A tryptophan on a β-strand is the landmark of this site on a DUF1513 domain-containing protein from Rhodobacterales. An 82-residue minibinder lays its first strand alongside that stretch of the target and rests a helix nearby. Nothing here is measured in the laboratory: all structures and effects on binding are computed.

Target sequence: MTSRRAFLAGLMAVAAPKPSWADAGSPRWLACAREADGAYALFGLAADGADTFRLPLPARGHAGAAHPTRPEAVAFARRPGAFALVLDCATGALIRDLTPPEGMQFNGHGAFTAEGDILYPVEQRATDSRGFLGIWDTAYRRIGQIETGG

Starting binder sequence: RGPWVTIFLEPLAPPPREPYHFEFEILEEDAPAVFAELKRAVGELAANPGMSLEEFGQELARRLRRAASPGSDVRFRLRRRQ

Computed backbone of the complex, before any changes:
Amino acid sequence: MTSRRAFLAGLMAVAAPKPSWADAGSPRWLACAREADGAYALFGLAADGADTFRLPLPARGHAGAAHPTRPEAVAFARRPGAFALVLDCATGALIRDLTPPEGMQFNGHGAFTAEGDILYPVEQRATDSRGFLGIWDTAYRRIGQIETGG
Amino acid sequence: RGPWVTIFLEPLAPPPREPYHFEFEILEEDAPAVFAELKRAVGELAANPGMSLEEFGQELARRLRRAASPGSDVRFRLRRRQ
Repeated sequence: MTSRRAFLAGLMAVAAPKPSWADAGSPRWLACAREADGAYALFGLAADGADTFRLPLPARGHAGAAHPTRPEAVAFARRPGAFALVLDCATGALIRDLTPPEGMQFNGHGAFTAEGDILYPVEQRATDSRGFLGIWDTAYRRIGQIETGG
Repeated sequence: RGPWVTIFLEPLAPPPREPYHFEFEILEEDAPAVFAELKRAVGELAANPGMSLEEFGQELARRLRRAASPGSDVRFRLRRRQ
């Protein structure tokens, strides 16, 4: 009786919690910067300025956006060669390389909603540079757009 | 002058009420030294309660300019998240 109850309580206590920013060192700040060796990286910084994580980027990064509750961030680059890379800040894994639909480009900025259910990258139509916010879901799939004007 | 690059800084802790981030435009050659100073400065300035986001960003920019090479500049922008 008691050993089975203790065993089940142990299993429930070990049930994996959802990943959080604590798994990335509880950073106070997200930063994207160029280092002395010329490489760009995405950083988590503690309140005292110490690195909690450092994730190298394959090319020149410009800006980023942090998911409000999951330890995930998007690193953006500006044109030409713009990218949007979704990174797991706890493990360093690339979650997804975002590709805008044909005829659209990322412009190097974006933000998550406060709820974290949508990512809004700033996008531009390549032919006339009209502005849009892409609408991307929690699996980082593009599901729509909102024109913001030009 | 140039090339110019941006150091981006976004708060992650329970947010201030305003969804802002900081951009610091700097000469590419200054970026490593300026970023090293940024790390020191955020730690030192974070202990100052009552400083607004704008004041915090301006004071960061002032400190970062000291780390930039002579004759260069650090341009600060407080950007509202869209």

The landmark is target Trp29, contacted by binder Leu9, Pro11, Leu12, Phe22 and Phe56. Each trial mutates the best binder so far, called the parent, and is compared with it. The starting binder is the first parent.

The Leu12Tyr mutation reduces predicted affinity. Binder Leu12, in the loop after the first strand, sits against target Trp21, Pro27, Trp29 and Leu30, and its backbone hydrogen-bonds to target Arg28. Tyrosine keeps all of this and reaches target Cys89, so lost contacts are not the explanation. Its rigid ring may simply fit less comfortably.

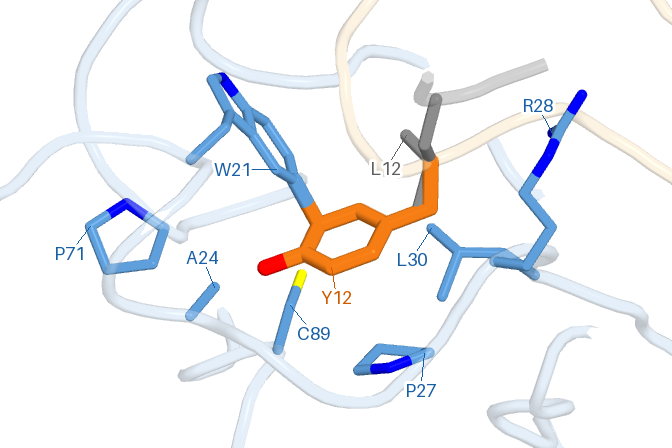
Leu12Tyr near target Trp21, Pro27, Leu30 and Cys89, with the old side chain gray, the new one orange and target residues blue. Here and below, any dashes link polar atoms that lie close in one sampled model; the discussion ignores those that don't recur across predictions.

The Leu12Gln variant is predicted to associate far less readily than the parent. Glutamine touches target Trp21, Pro27 and Arg28, but gives up Trp29, Leu30 and the backbone hydrogen bond. A polar amide is probably a poor match for this hydrophobic patch.

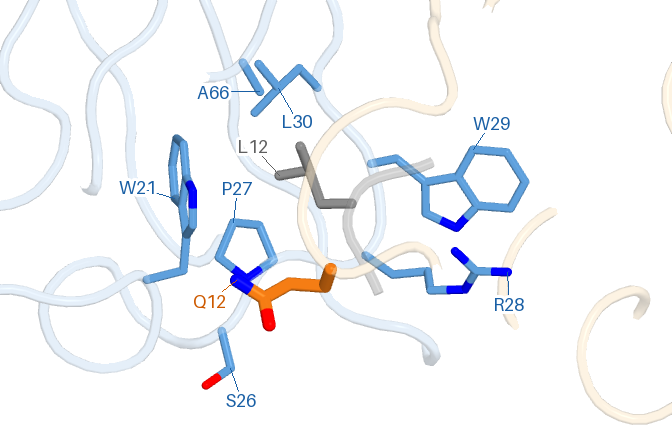
Leu12Gln with target Trp21, Pro27, Arg28, Trp29 and Leu30.

With Glu28Ser, the modelled complex seems more loosely bound. Glu28, on the binder's first helix, forms a salt bridge with target Arg34, whereas the short, uncharged serine finds no lasting partner. The binder shifts, making new contacts with target Gly49 and Trp29 while its Leu12 leaves target Leu30. The salt bridge may help hold the pose.

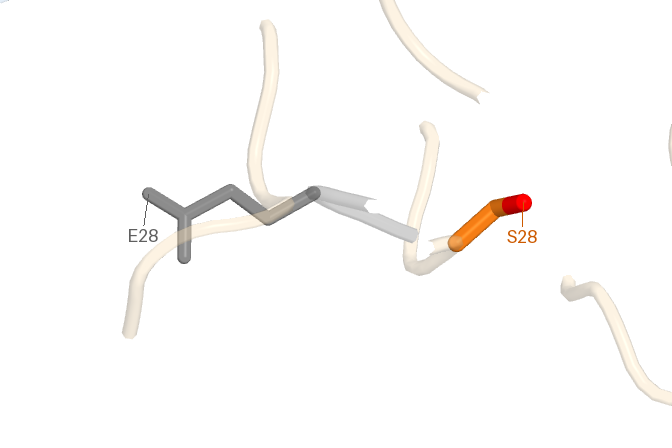
Glu28Ser, with the old binder laid onto the new pose and no target residue close enough to draw.

Leu12Glu+Gly43Phe appears strongly unfavorable to predicted binding. Glutamate keeps the backbone bond to target Arg28 but, like glutamine, loses target Trp29 and Leu30. On the first helix, phenylalanine meets target Asp48, which glycine only grazed. The resemblance to Leu12Gln points toward position 12, although this pair cannot separate the two effects.

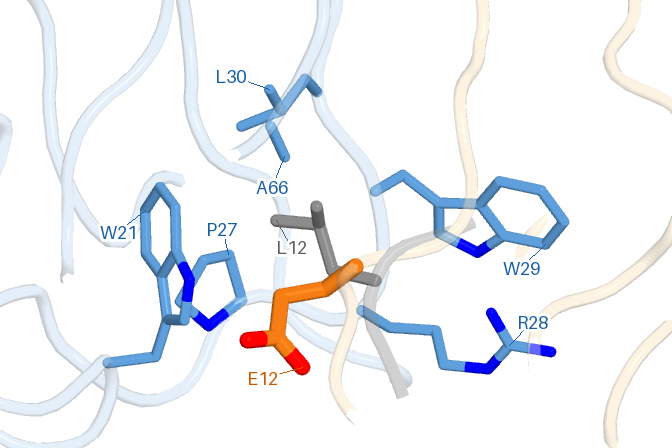
Leu12Glu with target Trp21, Pro27, Arg28, Trp29 and Leu30.

Val5Met+Glu28Asp is roughly neutral for predicted affinity. Binder Val5, on the first strand, only brushes target Tyr40 and Arg60, while methionine lies against target Ala33 and Arg60. Aspartate preserves the salt bridge to target Arg34 and adds a hydrogen bond to Tyr40. Either acid may therefore serve at position 28, but the parent stays unchanged.

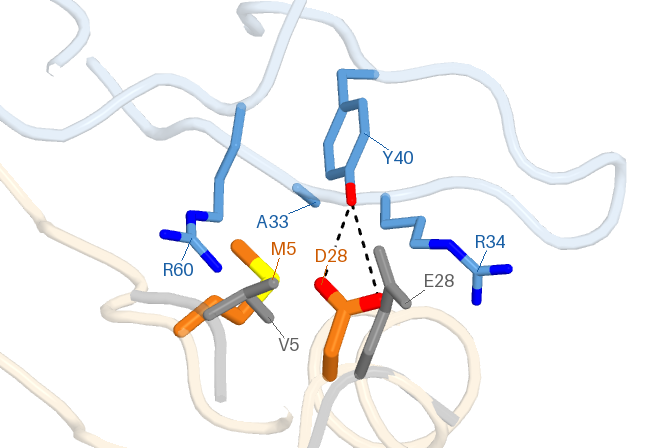
Val5Met+Glu28Asp with target Ala33, Arg34, Tyr40 and Arg60.

The Glu10Leu+Pro15Thr variant is predicted to associate more readily than the parent. Binder Glu10 contributed a backbone hydrogen bond to target Leu30. Leucine retains it and adds side-chain packing against target Leu30, Gly64 and Ala65, a nonpolar surface that plausibly suits it better than a charge.

In the binder's loop, Pro15 had no stable contact, whereas threonine hydrogen-bonds to the backbone of target His67 and touches Pro68. Binder Phe8 and Pro32 lose contact with target Gly64 and Glu35, respectively. Neither mutation can be credited alone, and both pass into the new parent.

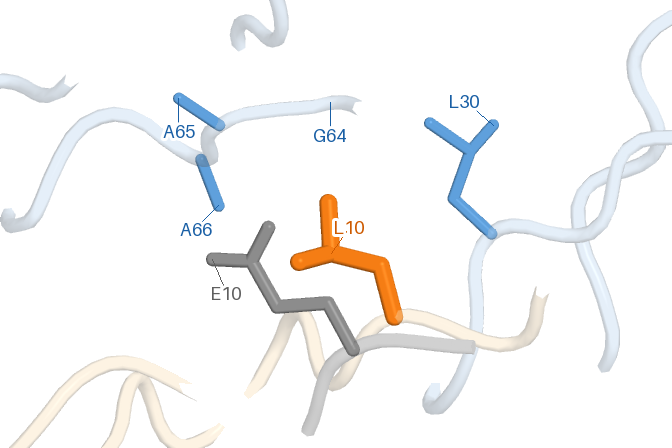
Glu10Leu with target Leu30, Gly64, Ala65 and Ala66.

With Val5Ile+Lys39Asn, the modelled complex seems less tightly bound. Isoleucine makes fuller contact than valine, reaching target Arg34, Tyr40 and Arg60. On the first helix, binder Lys39 had lain against target Leu45 and formed a salt bridge with Asp51. Asparagine replaces these with hydrogen bonds to target Asp51 and the Gly49 backbone. Losing the charge pair may be the cost, though isoleucine could also contribute.

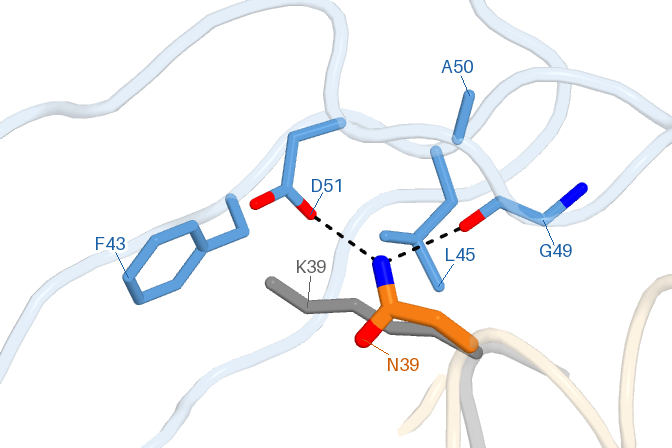
Lys39Asn with target Phe43, Leu45, Gly49 and Asp51.

Leu9Phe+Ala13Leu appears unfavorable to predicted binding. Phenylalanine contacts target Trp29, as leucine did. In the loop, Leu13 keeps alanine's contact with target Trp21 and adds packing on Pro27 and backbone hydrogen bonds to Pro27 and Arg28. These gains do not explain the decline, and a richer set of contacts need not mean a better fit.

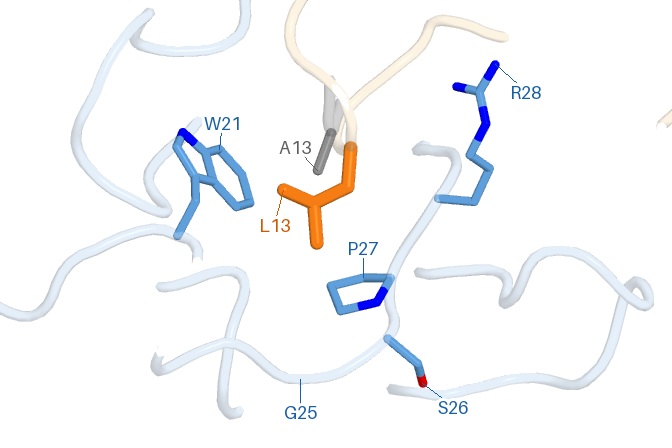
Ala13Leu with target Trp21, Ser26, Pro27 and Arg28.

Gly43Lys+Phe56Tyr leaves predicted affinity about the same. Lysine reaches target Asp48, which glycine hardly touched, but forms no salt bridge. On the binder's second helix, tyrosine preserves phenylalanine's contact with target Trp29, suggesting room for a hydroxyl there. Neither mutation is kept.

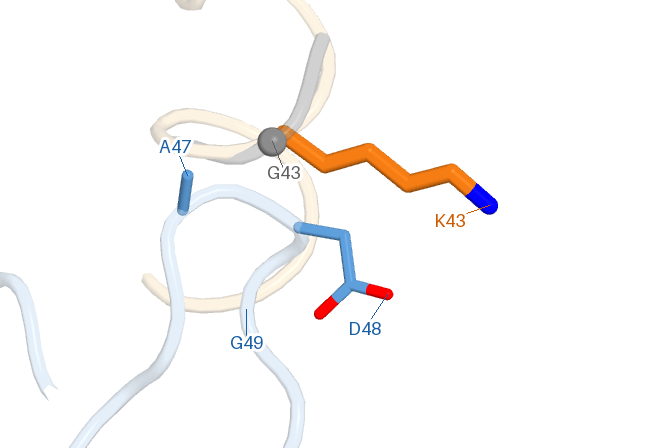
Gly43Lys with target Ala47, Asp48 and Gly49.

The Val5Thr variant is predicted to associate more readily than the parent. Threonine is about the size of valine, but its hydroxyl turns a glancing contact with target Tyr40 into a hydrogen bond. Elsewhere, binder Ala13 gains target Ser26 and binder Ala31 gains target Arg34, while binder Leu12 loses packing on target Arg28.

The new hydrogen bond is a likely source of the benefit. The larger, nonpolar methionine and isoleucine brought no improvement here, though each came with a second mutation. Val5Thr joins the parent.

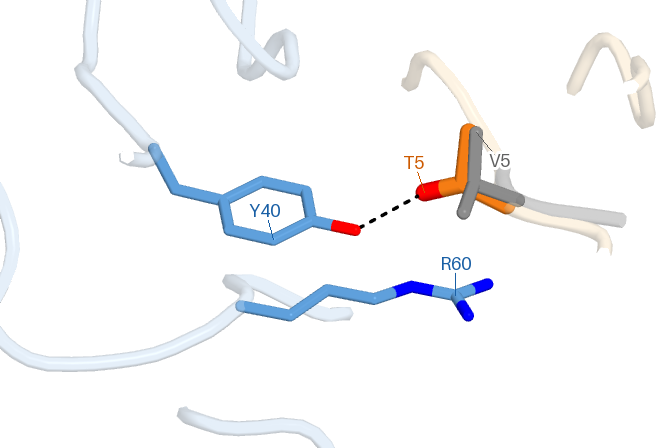
Val5Thr with target Tyr40 and Arg60.

With Phe22Ala, the modelled complex seems more loosely bound. Phe22 reaches target Trp29 from the binder's second strand, and alanine is too short to do so. Binder Ala13 and Thr15 also lose loop contacts, so the ring may both cover the tryptophan and support the surrounding structure.

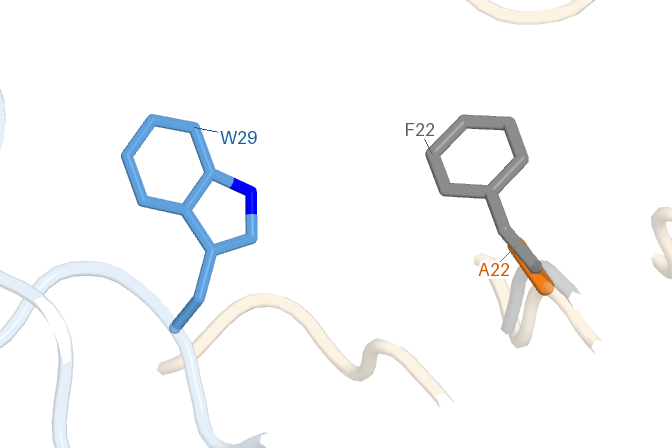
Phe22Ala with target Trp29.

Gln82Thr appears inconsequential for predicted binding. The binder's terminal glutamine only skims the target around Ala63, Gly64 and Gly108 to Gly110, and threonine just skims His109 and Gly110. With so little contact, there is probably little to gain or lose, and glutamine stays.

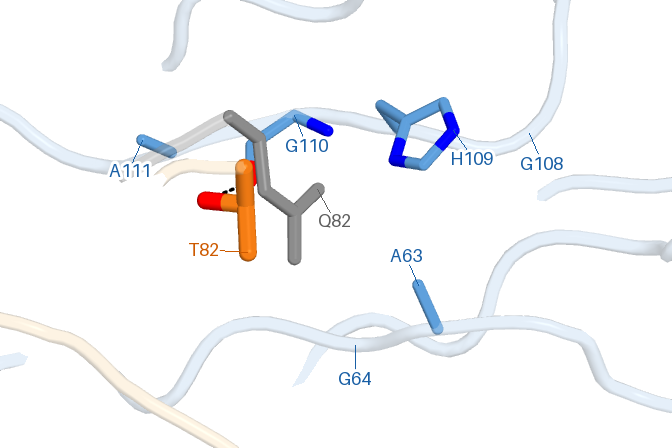
Gln82Thr with target Ala63, Gly64, His109 and Gly110.

The Leu9His mutation sharply reduces predicted affinity. Histidine still touches target Trp29, but contacts fail along the binder's first strand: Thr5 loses its bond to target Tyr40, Ile7 leaves target Ala33, and Leu10 leaves target Ala65. A polar ring in place of leucine may disturb how the whole strand sits.

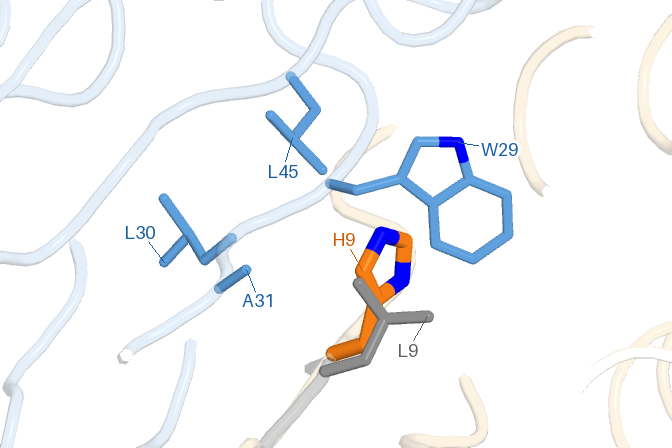
Leu9His with target Trp29, Leu30, Ala31 and Leu45.

The Pro11Glu variant is predicted to associate less readily than the parent. Glutamate maintains proline's contact with target Trp29, but binder Ala13 loses target Ser26 and its backbone bond to target Pro27. Proline's constrained backbone may position the loop that follows.

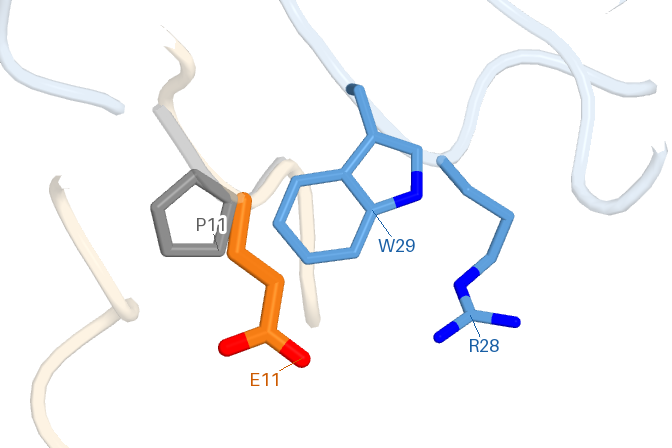
Pro11Glu with target Arg28 and Trp29.

With Leu9Tyr+Phe22Gln, the modelled complex seems far more loosely bound. Tyrosine keeps target Trp29 and adds target Ala31, while glutamine loses phenylalanine's contact with Trp29. Binder Thr5 again loses its bond to target Tyr40, and binder Phe8 leaves target Leu30. Either mutation could be responsible, since both positions have fared poorly when changed alone.

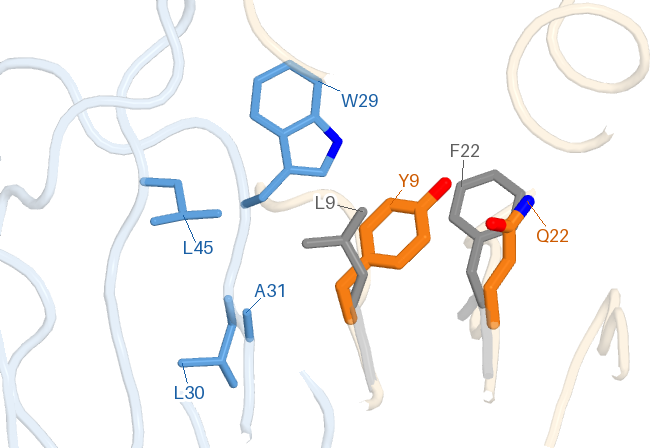
Leu9Tyr+Phe22Gln with target Trp29, Leu30, Ala31 and Leu45.

Pro14Asp appears unfavorable to predicted binding. Binder Pro14 rests against target Arg28, but aspartate makes no persistent contact, despite being opposite in charge to arginine. As with Pro11Glu, binder Ala13 loses target Ser26 and Pro27, again suggesting that proline shapes this loop.

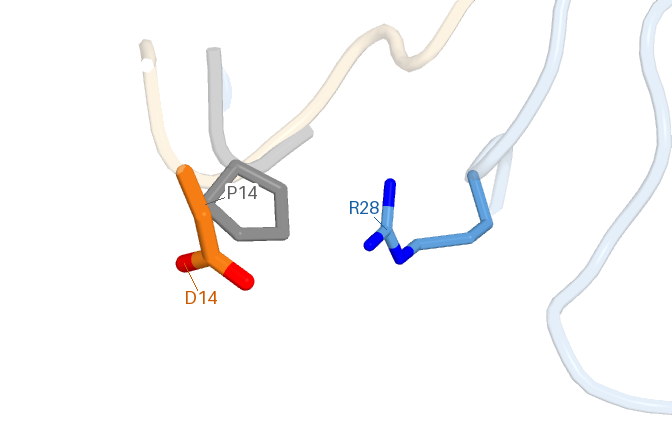
Pro14Asp with target Arg28.

The best design overall carries Val5Thr+Glu10Leu+Pro15Thr. It is predicted to bind far better than the starting binder, and its interface is modelled with confidence.

Final binder sequence: RGPWTTIFLLPLAPTPREPYHFEFEILEEDAPAVFAELKRAVGELAANPGMSLEEFGQELARRLRRAASPGSDVRFRLRRRQ

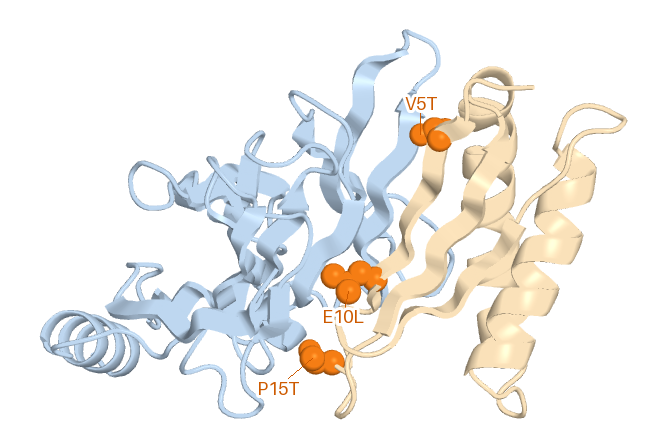
The whole final complex, with the target pale blue, the binder pale orange and side chains that differ from the start shown as orange spheres.

For this target, the predictions favor a binder strand paired through the backbones of Phe8, Leu10 and Leu12 with target Cys32, Leu30 and Arg28. Around target Trp29, they favor hydrophobic side chains: leucine at binder positions 9 and 12, phenylalanine at 22 and an aromatic ring at 56. Prolines at binder positions 11 and 14 appear to support the loop. Leucine at 10 and threonine at 15 are favored as a pair, and threonine at 5 supplies a small hydrogen-bonding partner for target Tyr40.

On the binder's first helix, the predictions favor an acid at 28 facing target Arg34 and, less certainly, lysine at 39 facing target Asp51, with Phe35 retained against target Ala31, Ala33 and Phe43. They argue against polar residues or rings at binder positions 9 and 12, removing the ring at 22, replacing either proline with an acid, and giving up the salt bridges.